# Refining a minibinder against a Rhodobacterales protein, swap by swap

The target was a Rhodobacterales protein annotated as involved in the biosynthesis of mitomycin antibiotics or the polyketide fumonisin.

Target sequence: MVSLADDGLIHYRPDRRVAAWAAAAKAAAAGVLADPDERARWLRHDGTWFVGVDSLPTGEDGSIGDVPLAGPWEDAVTLPRPLHRAQLSAVFPGYPGRDPNDTDAAHRFRLRRDSAHLDGLLAEDGRRHLREPHAFVLGLPLTATAASPLVVWPGSHEVIREAFLAAFAGLPPALWPETDVTQIYREARAEVFDTCERVELPMQPGESVLMHRLLIHGVAPWKDAVVTPPEGRLVAYFRPVLGDVRAWLREP

Starting minibinder: DLDSPDGSAYSKSDLEYVVREFKSKVEAARRMLAASEGVASDQDRAEMRAGLRYLERQYARYRRKLAA

The binder had 68 residues, so every residue numbered above 100 belongs to the target. The binder's second helix lay across the target's helices, with Tyr54 resting against Glu162, Ala163 and Ile184. On one side, Asp44 and Glu47 paired with Arg250. On the other, Arg57, Gln58, Arg61, Tyr62 and Lys65 faced an acidic stretch that included Glu187, Glu191 and Asp194. The first helix and the N-terminal loop added further contacts.

All structures and outcomes here were computed, not measured, and each effect reflects how a model rated a predicted interface. Every round began from the best design so far, called the incumbent.

## Round 1: L2W and Y54K

With L2W and Y54K, the predicted association with the target deteriorated sharply. Leu2 had leaned on Arg113 and Tyr54 on a largely nonpolar patch, but the variant could not be placed reliably. This round alone could not divide the blame between the swaps.

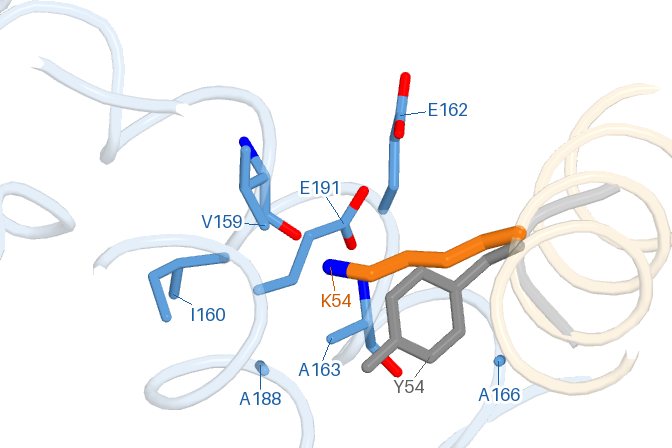
Y54K overlaid on the earlier pose near Glu162 and Ala163, with the old side chain gray, the new one orange and target residues blue. Only one of the repeated predictions is pictured each time, with dashes for its possible hydrogen bonds; the description keeps to bonds found in a majority of the models.

## Round 2: Y54K

Swapping in Y54K alone left a far weaker binder in the prediction, again without a dependable pose. Lysine was therefore sufficient for the damage, probably because it put a charge where a ring had covered Ala163 and Ile184.

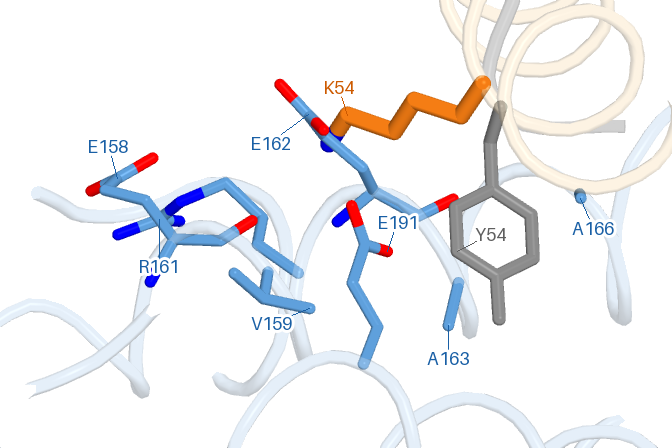
Y54K laid onto the earlier pose, beside Val159, Glu162 and Ala163.

## Round 3: Y54H

Grafting Y54H onto the incumbent greatly loosened its modelled grip, and no trustworthy arrangement emerged. Histidine retained a ring, but one perhaps too small and polar to replace tyrosine against this patch.

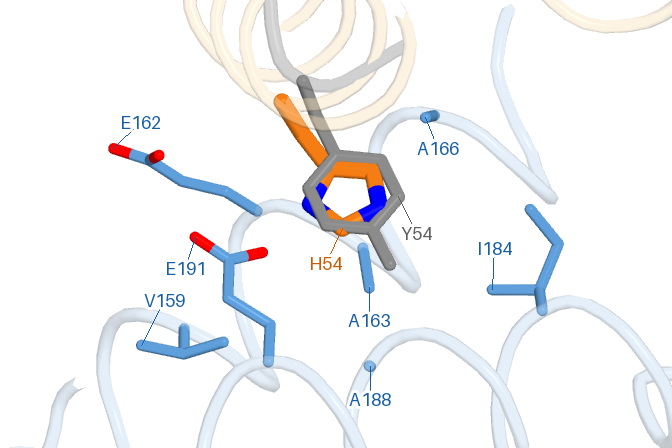
Y54H among Glu162, Ala163, Ile184 and Ala188.

## Round 4: D3I

Given D3I, the model expected diminished binding. Asp3 had sat near the similarly charged Asp194, whereas isoleucine found no lasting partner. Elsewhere, Pro5 and Arg53 gained contacts while Tyr62 lost its packing against Glu187. Removing a repulsion ought to help, and these mixed changes did not clearly explain the decline.

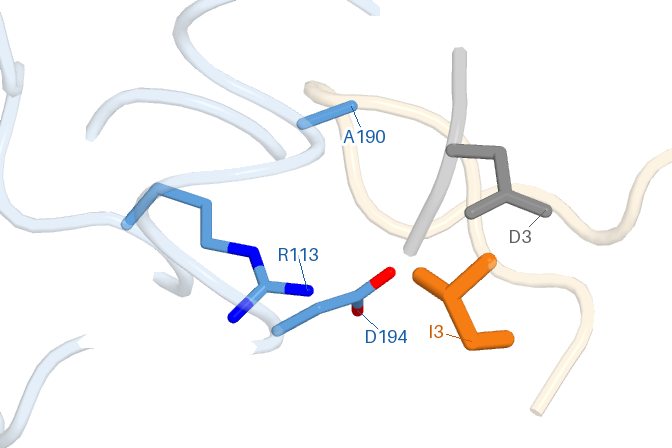
D3I with Arg113, Ala190 and Asp194.

## Round 5: Q43W

Under Q43W, the computed affinity moved downward. Gln43, in the second helix, had only grazed Arg250. Tryptophan settled against that arginine, and Arg53 gained a salt bridge to Glu162, so the contacts left the loss unexplained.

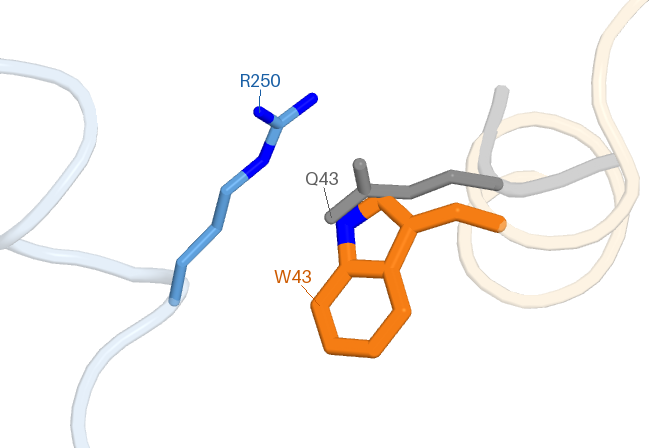
Q43W beside Arg250.

## Round 6: Y54F

With Y54F, the predicted association improved, and the variant became the incumbent. Dropping the hydroxyl removed a hydrogen bond to the backbone of Ala188, but the ring kept its neighbours and also pressed against Glu187 and Ala188. This suggested that the site valued nonpolar packing over that bond, consistent with the lysine and histidine results.

Elsewhere, Gln43 met Arg250, Ala50 and Arg53 engaged Glu162, and Lys65 lost its salt bridge to Asp194.

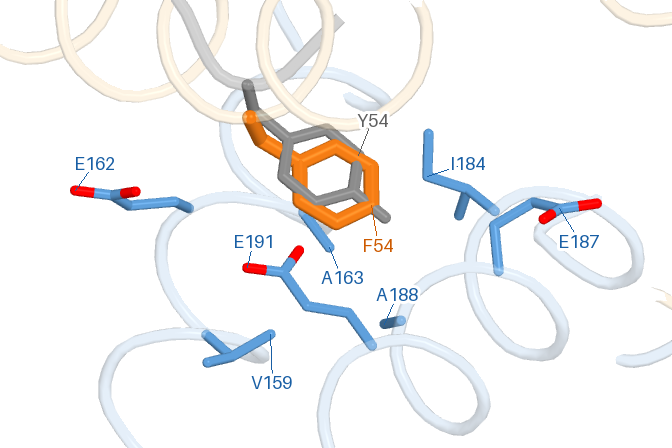
Y54F among Glu162, Ala163, Ile184, Glu187 and Ala188.

## Round 7: L2D and R61K

Swapping in L2D and R61K produced a much weaker predicted binder. Position 2 had no stable contact before or after. Arg61 had formed a salt bridge with Asp194, whereas lysine merely brushed Glu187 and Ala190. The binder shifted, separating Pro5 from Phe109 and Gln43 from Arg250. Lysine's shorter reach was a plausible cause, although neither swap was tested alone.

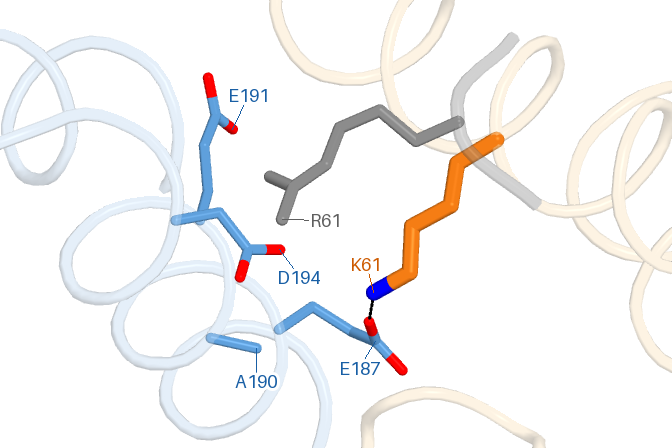
R61K with Glu187, Ala190, Glu191 and Asp194.

## Round 8: R61M

Grafting R61M onto the incumbent severely loosened its predicted grip, leaving its placement uncertain. Methionine is long but uncharged and cannot form a salt bridge with Asp194. This acidic surface apparently needed more than side-chain length.

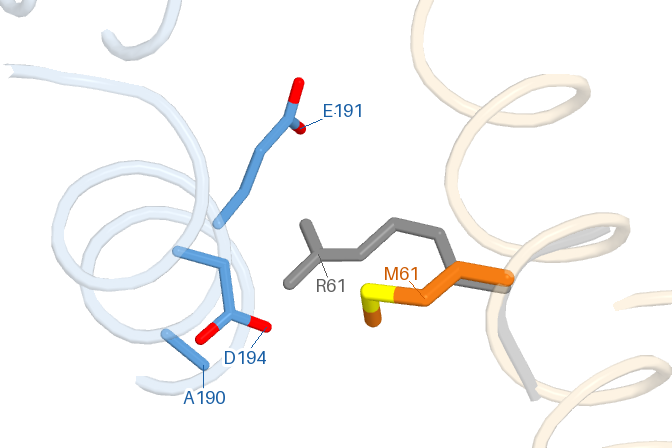
R61M superimposed on the earlier pose, near Glu191 and Asp194.

## Round 9: Y62K

Given Y62K, the model expected improved binding, and the swap was carried forward. Tyr62 had lain against Glu187 and hydrogen-bonded to it. Lysine preserved the packing and formed a salt bridge, probably a better match for the carboxylate. Gln58 also closed onto Glu187, while Phe54 drew away from it and Ala50 left Glu162.

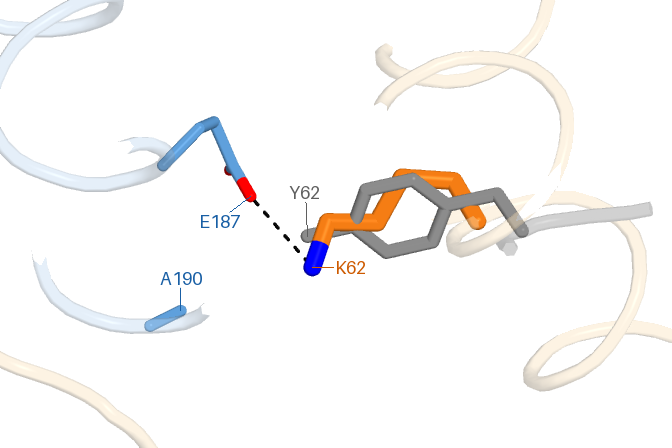
Y62K beside Glu187 and Ala190.

## Round 10: D1S and A9N

Under D1S and A9N, the computed affinity moved upward, and both joined the incumbent. Position 1 remained without a regular partner, and position 9 went from skimming Arg186 to skimming Arg108.

The surrounding loop changed more. The backbones of Leu2 and Pro5 gained hydrogen bonds to Arg186 and Arg189, respectively, and Asp6 met Phe109. Packing was lost between Pro5 and Arg189 and between Lys62 and Glu187. A better-seated loop may explain the gain, but neither swap could be credited separately.

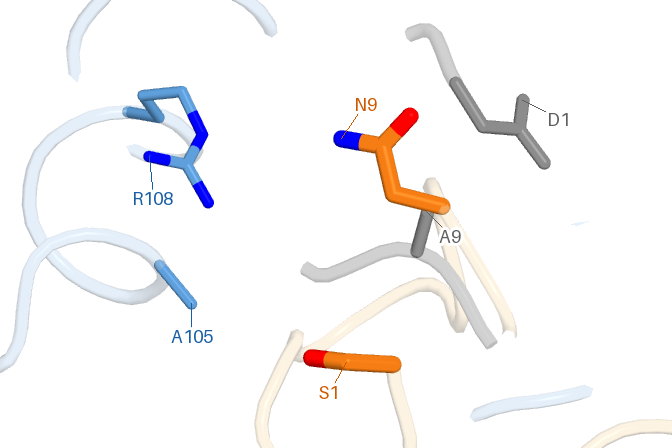
D1S and A9N with Ala105 and Arg108, the old binder laid onto the new pose.

## Round 11: L2E

With L2E, the modelled association deteriorated. The backbone bond from position 2 to Arg186 disappeared, and glutamate found no replacement. Although Phe54 regained Glu187, the first helix lost the packing of Glu21 against Gln183 and of Phe22 against Gln183 and Ile184.

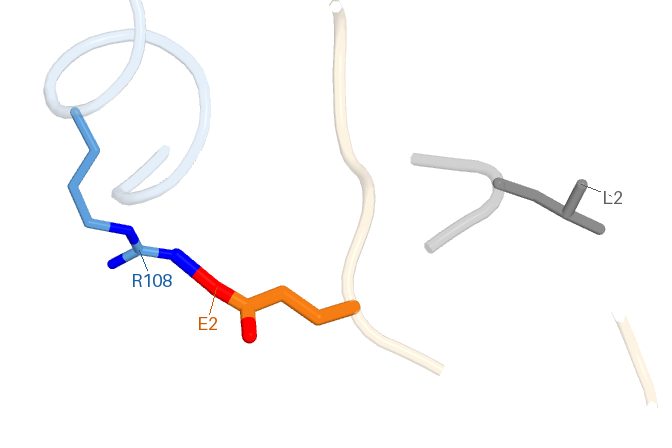
L2E near Arg108, with the old binder overlaid on the new pose.

## Round 12: G51K

Swapping in G51K left a far weaker predicted binder with no credible pose. Gly51, in the second helix, had lightly touched Glu162, Leu165 and Ala166. Glycine lets helices approach closely, so there was probably no room for lysine, despite the nearby negative charge.

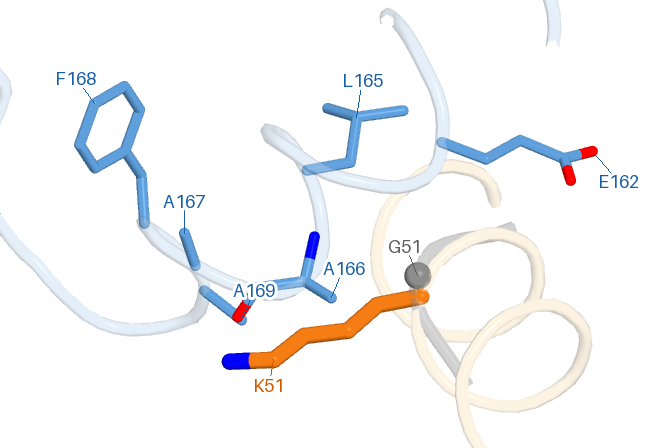
G51K laid onto the earlier pose, by Glu162, Leu165 and Ala166.

## Round 13: P5D

Grafting P5D onto the incumbent loosened its computed grip. Aspartate formed a salt bridge with Arg186 but gave up proline's contact with Phe109 and its backbone bond to Arg189. Leu2 lost its bond to Arg186, and Glu21 and Lys25 lost contacts with Gln183. Proline's rigid ring may have organized the loop in a way the new charge pair could not.

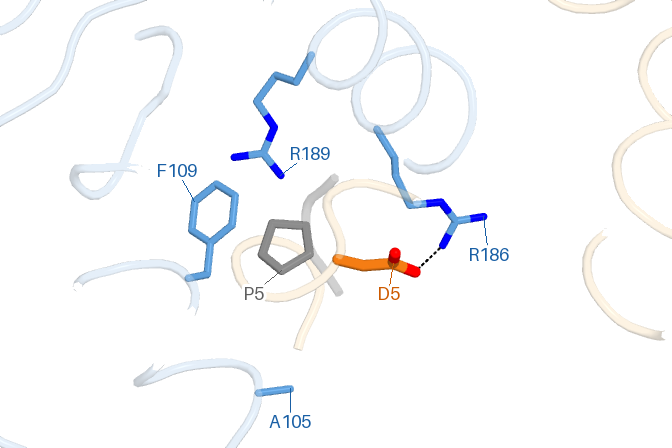
P5D among Phe109, Arg186 and Arg189.

## Round 14: L2S

Given L2S, the model expected reduced binding. Serine lost the same Arg186 bond and first-helix packing as glutamate had, so negative charge alone could not explain both results. Because the bond came from the backbone, leucine's side chain probably helped indirectly by positioning the loop.

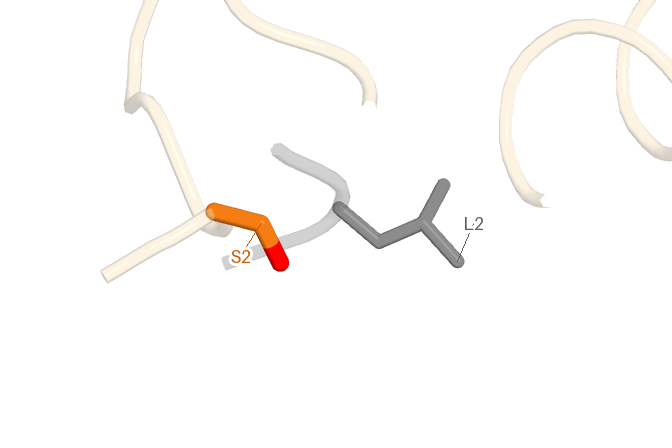
L2S, with the old binder laid onto the new pose and no target residue close enough to draw.

## Round 15: Y10W

Under Y10W, the predicted affinity fell. Tyr10 had reached from the loop to lie against Glu187 and hydrogen-bond to it. Tryptophan rested on Arg186 instead, and the backbone bonds of Leu2 and Pro5 vanished, along with Glu21's packing against Gln183. The larger ring, lacking a hydroxyl, seemed to unseat the loop.

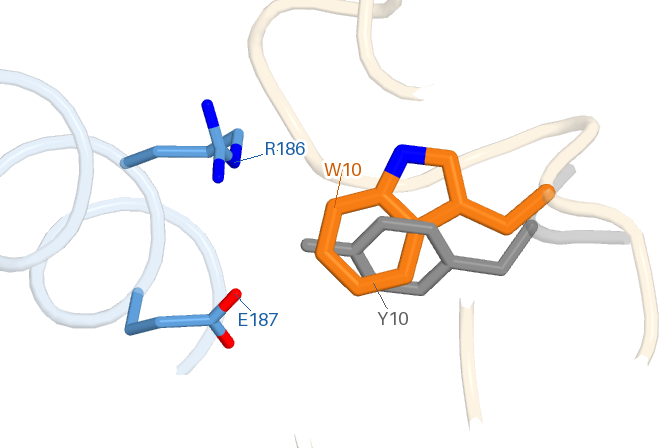
Y10W beside Arg186 and Glu187.

## Round 16: Q58K

With Q58K, the computed association deteriorated steeply, and the model could not settle on a complex. Gln58 had fitted against Glu187 while hydrogen-bonding to Glu191. Lysine might seem suited to those acidic neighbours, but the site apparently depended on the shorter amide's shape and bonding geometry.

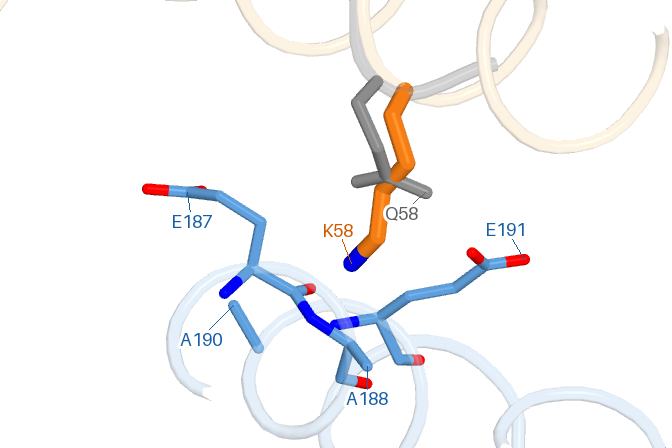
Q58K overlaid on the earlier pose, near Glu187 and Glu191.

## Round 17: K62R

Swapping in K62R left an about equally good binder in the prediction, so the incumbent kept lysine. Arginine made the same salt bridge to Glu187, suggesting that charge mattered more here than exact shape.

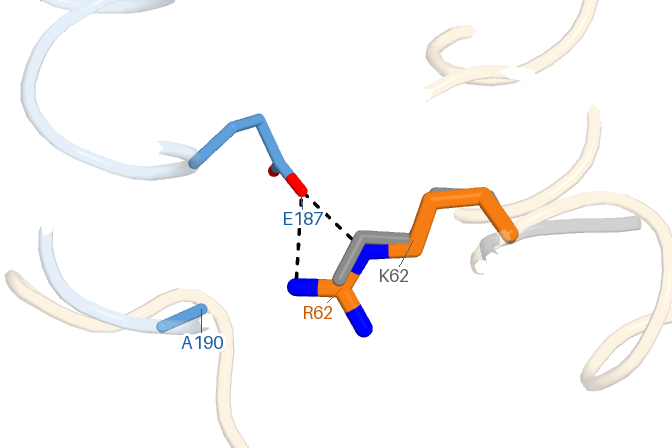
K62R beside Glu187 and Ala190.

## Round 18: E47K

Grafting E47K onto the incumbent drastically loosened its modelled grip, and no reliable pose remained. Glu47 had nestled against Leu165 and Arg250, forming a salt bridge with the latter. Reversing its charge presumably turned that attraction into repulsion.

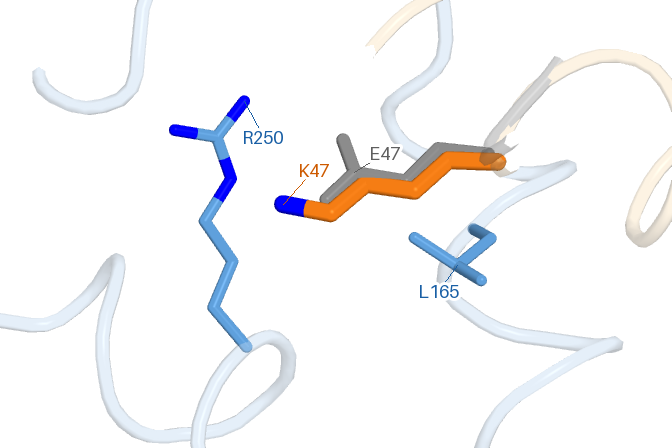
E47K laid onto the earlier pose, next to Leu165 and Arg250.

## The final design

The best design overall was the incumbent from round 10, carrying D1S, A9N, Y54F and Y62K. Its predicted binding was far better than that of the start, and its interface was modelled with confidence.

Final sequence: SLDSPDGSNYSKSDLEYVVREFKSKVEAARRMLAASEGVASDQDRAEMRAGLRFLERQYARKRRKLAA

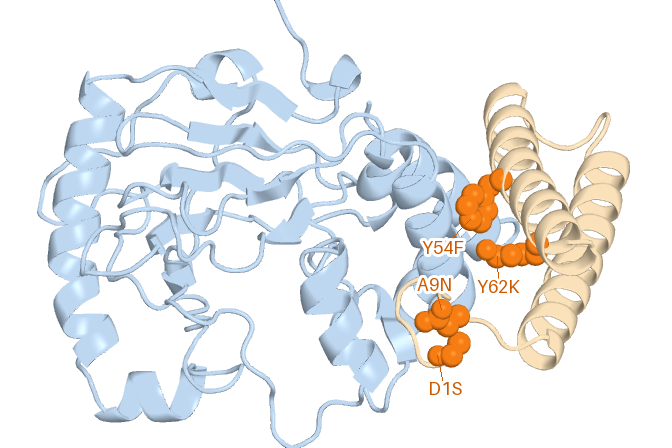
The whole final complex, with the target pale blue, the binder pale orange and side chains that differ from the start as orange spheres.

## What this target wants from a binder

The predictions favored a second helix with a nonpolar centre and matched charges on either side. At the centre, they preferred phenylalanine at 54, against Ala163, Ile184 and Ala188, and retained tiny Gly51. On one side, they favored acidic Glu47 facing Arg250. On the other, they favored the amide of Gln58 at Glu191, Arg61 at Asp194, and either lysine or arginine at 62 opposite Glu187. In the loop, the preferred residues were Leu2, Pro5 and Tyr10, with Ser1 and Asn9 supported only as a pair.

The predictions argued most strongly against lysine at 47, 51, 54 or 58, histidine at 54, and giving up Arg61. They also discouraged polar replacements for Leu2, aspartate at 5, isoleucine at 3, and tryptophan at 10 or 43. An added contact or a nearby opposite charge was not enough by itself to improve modelled binding.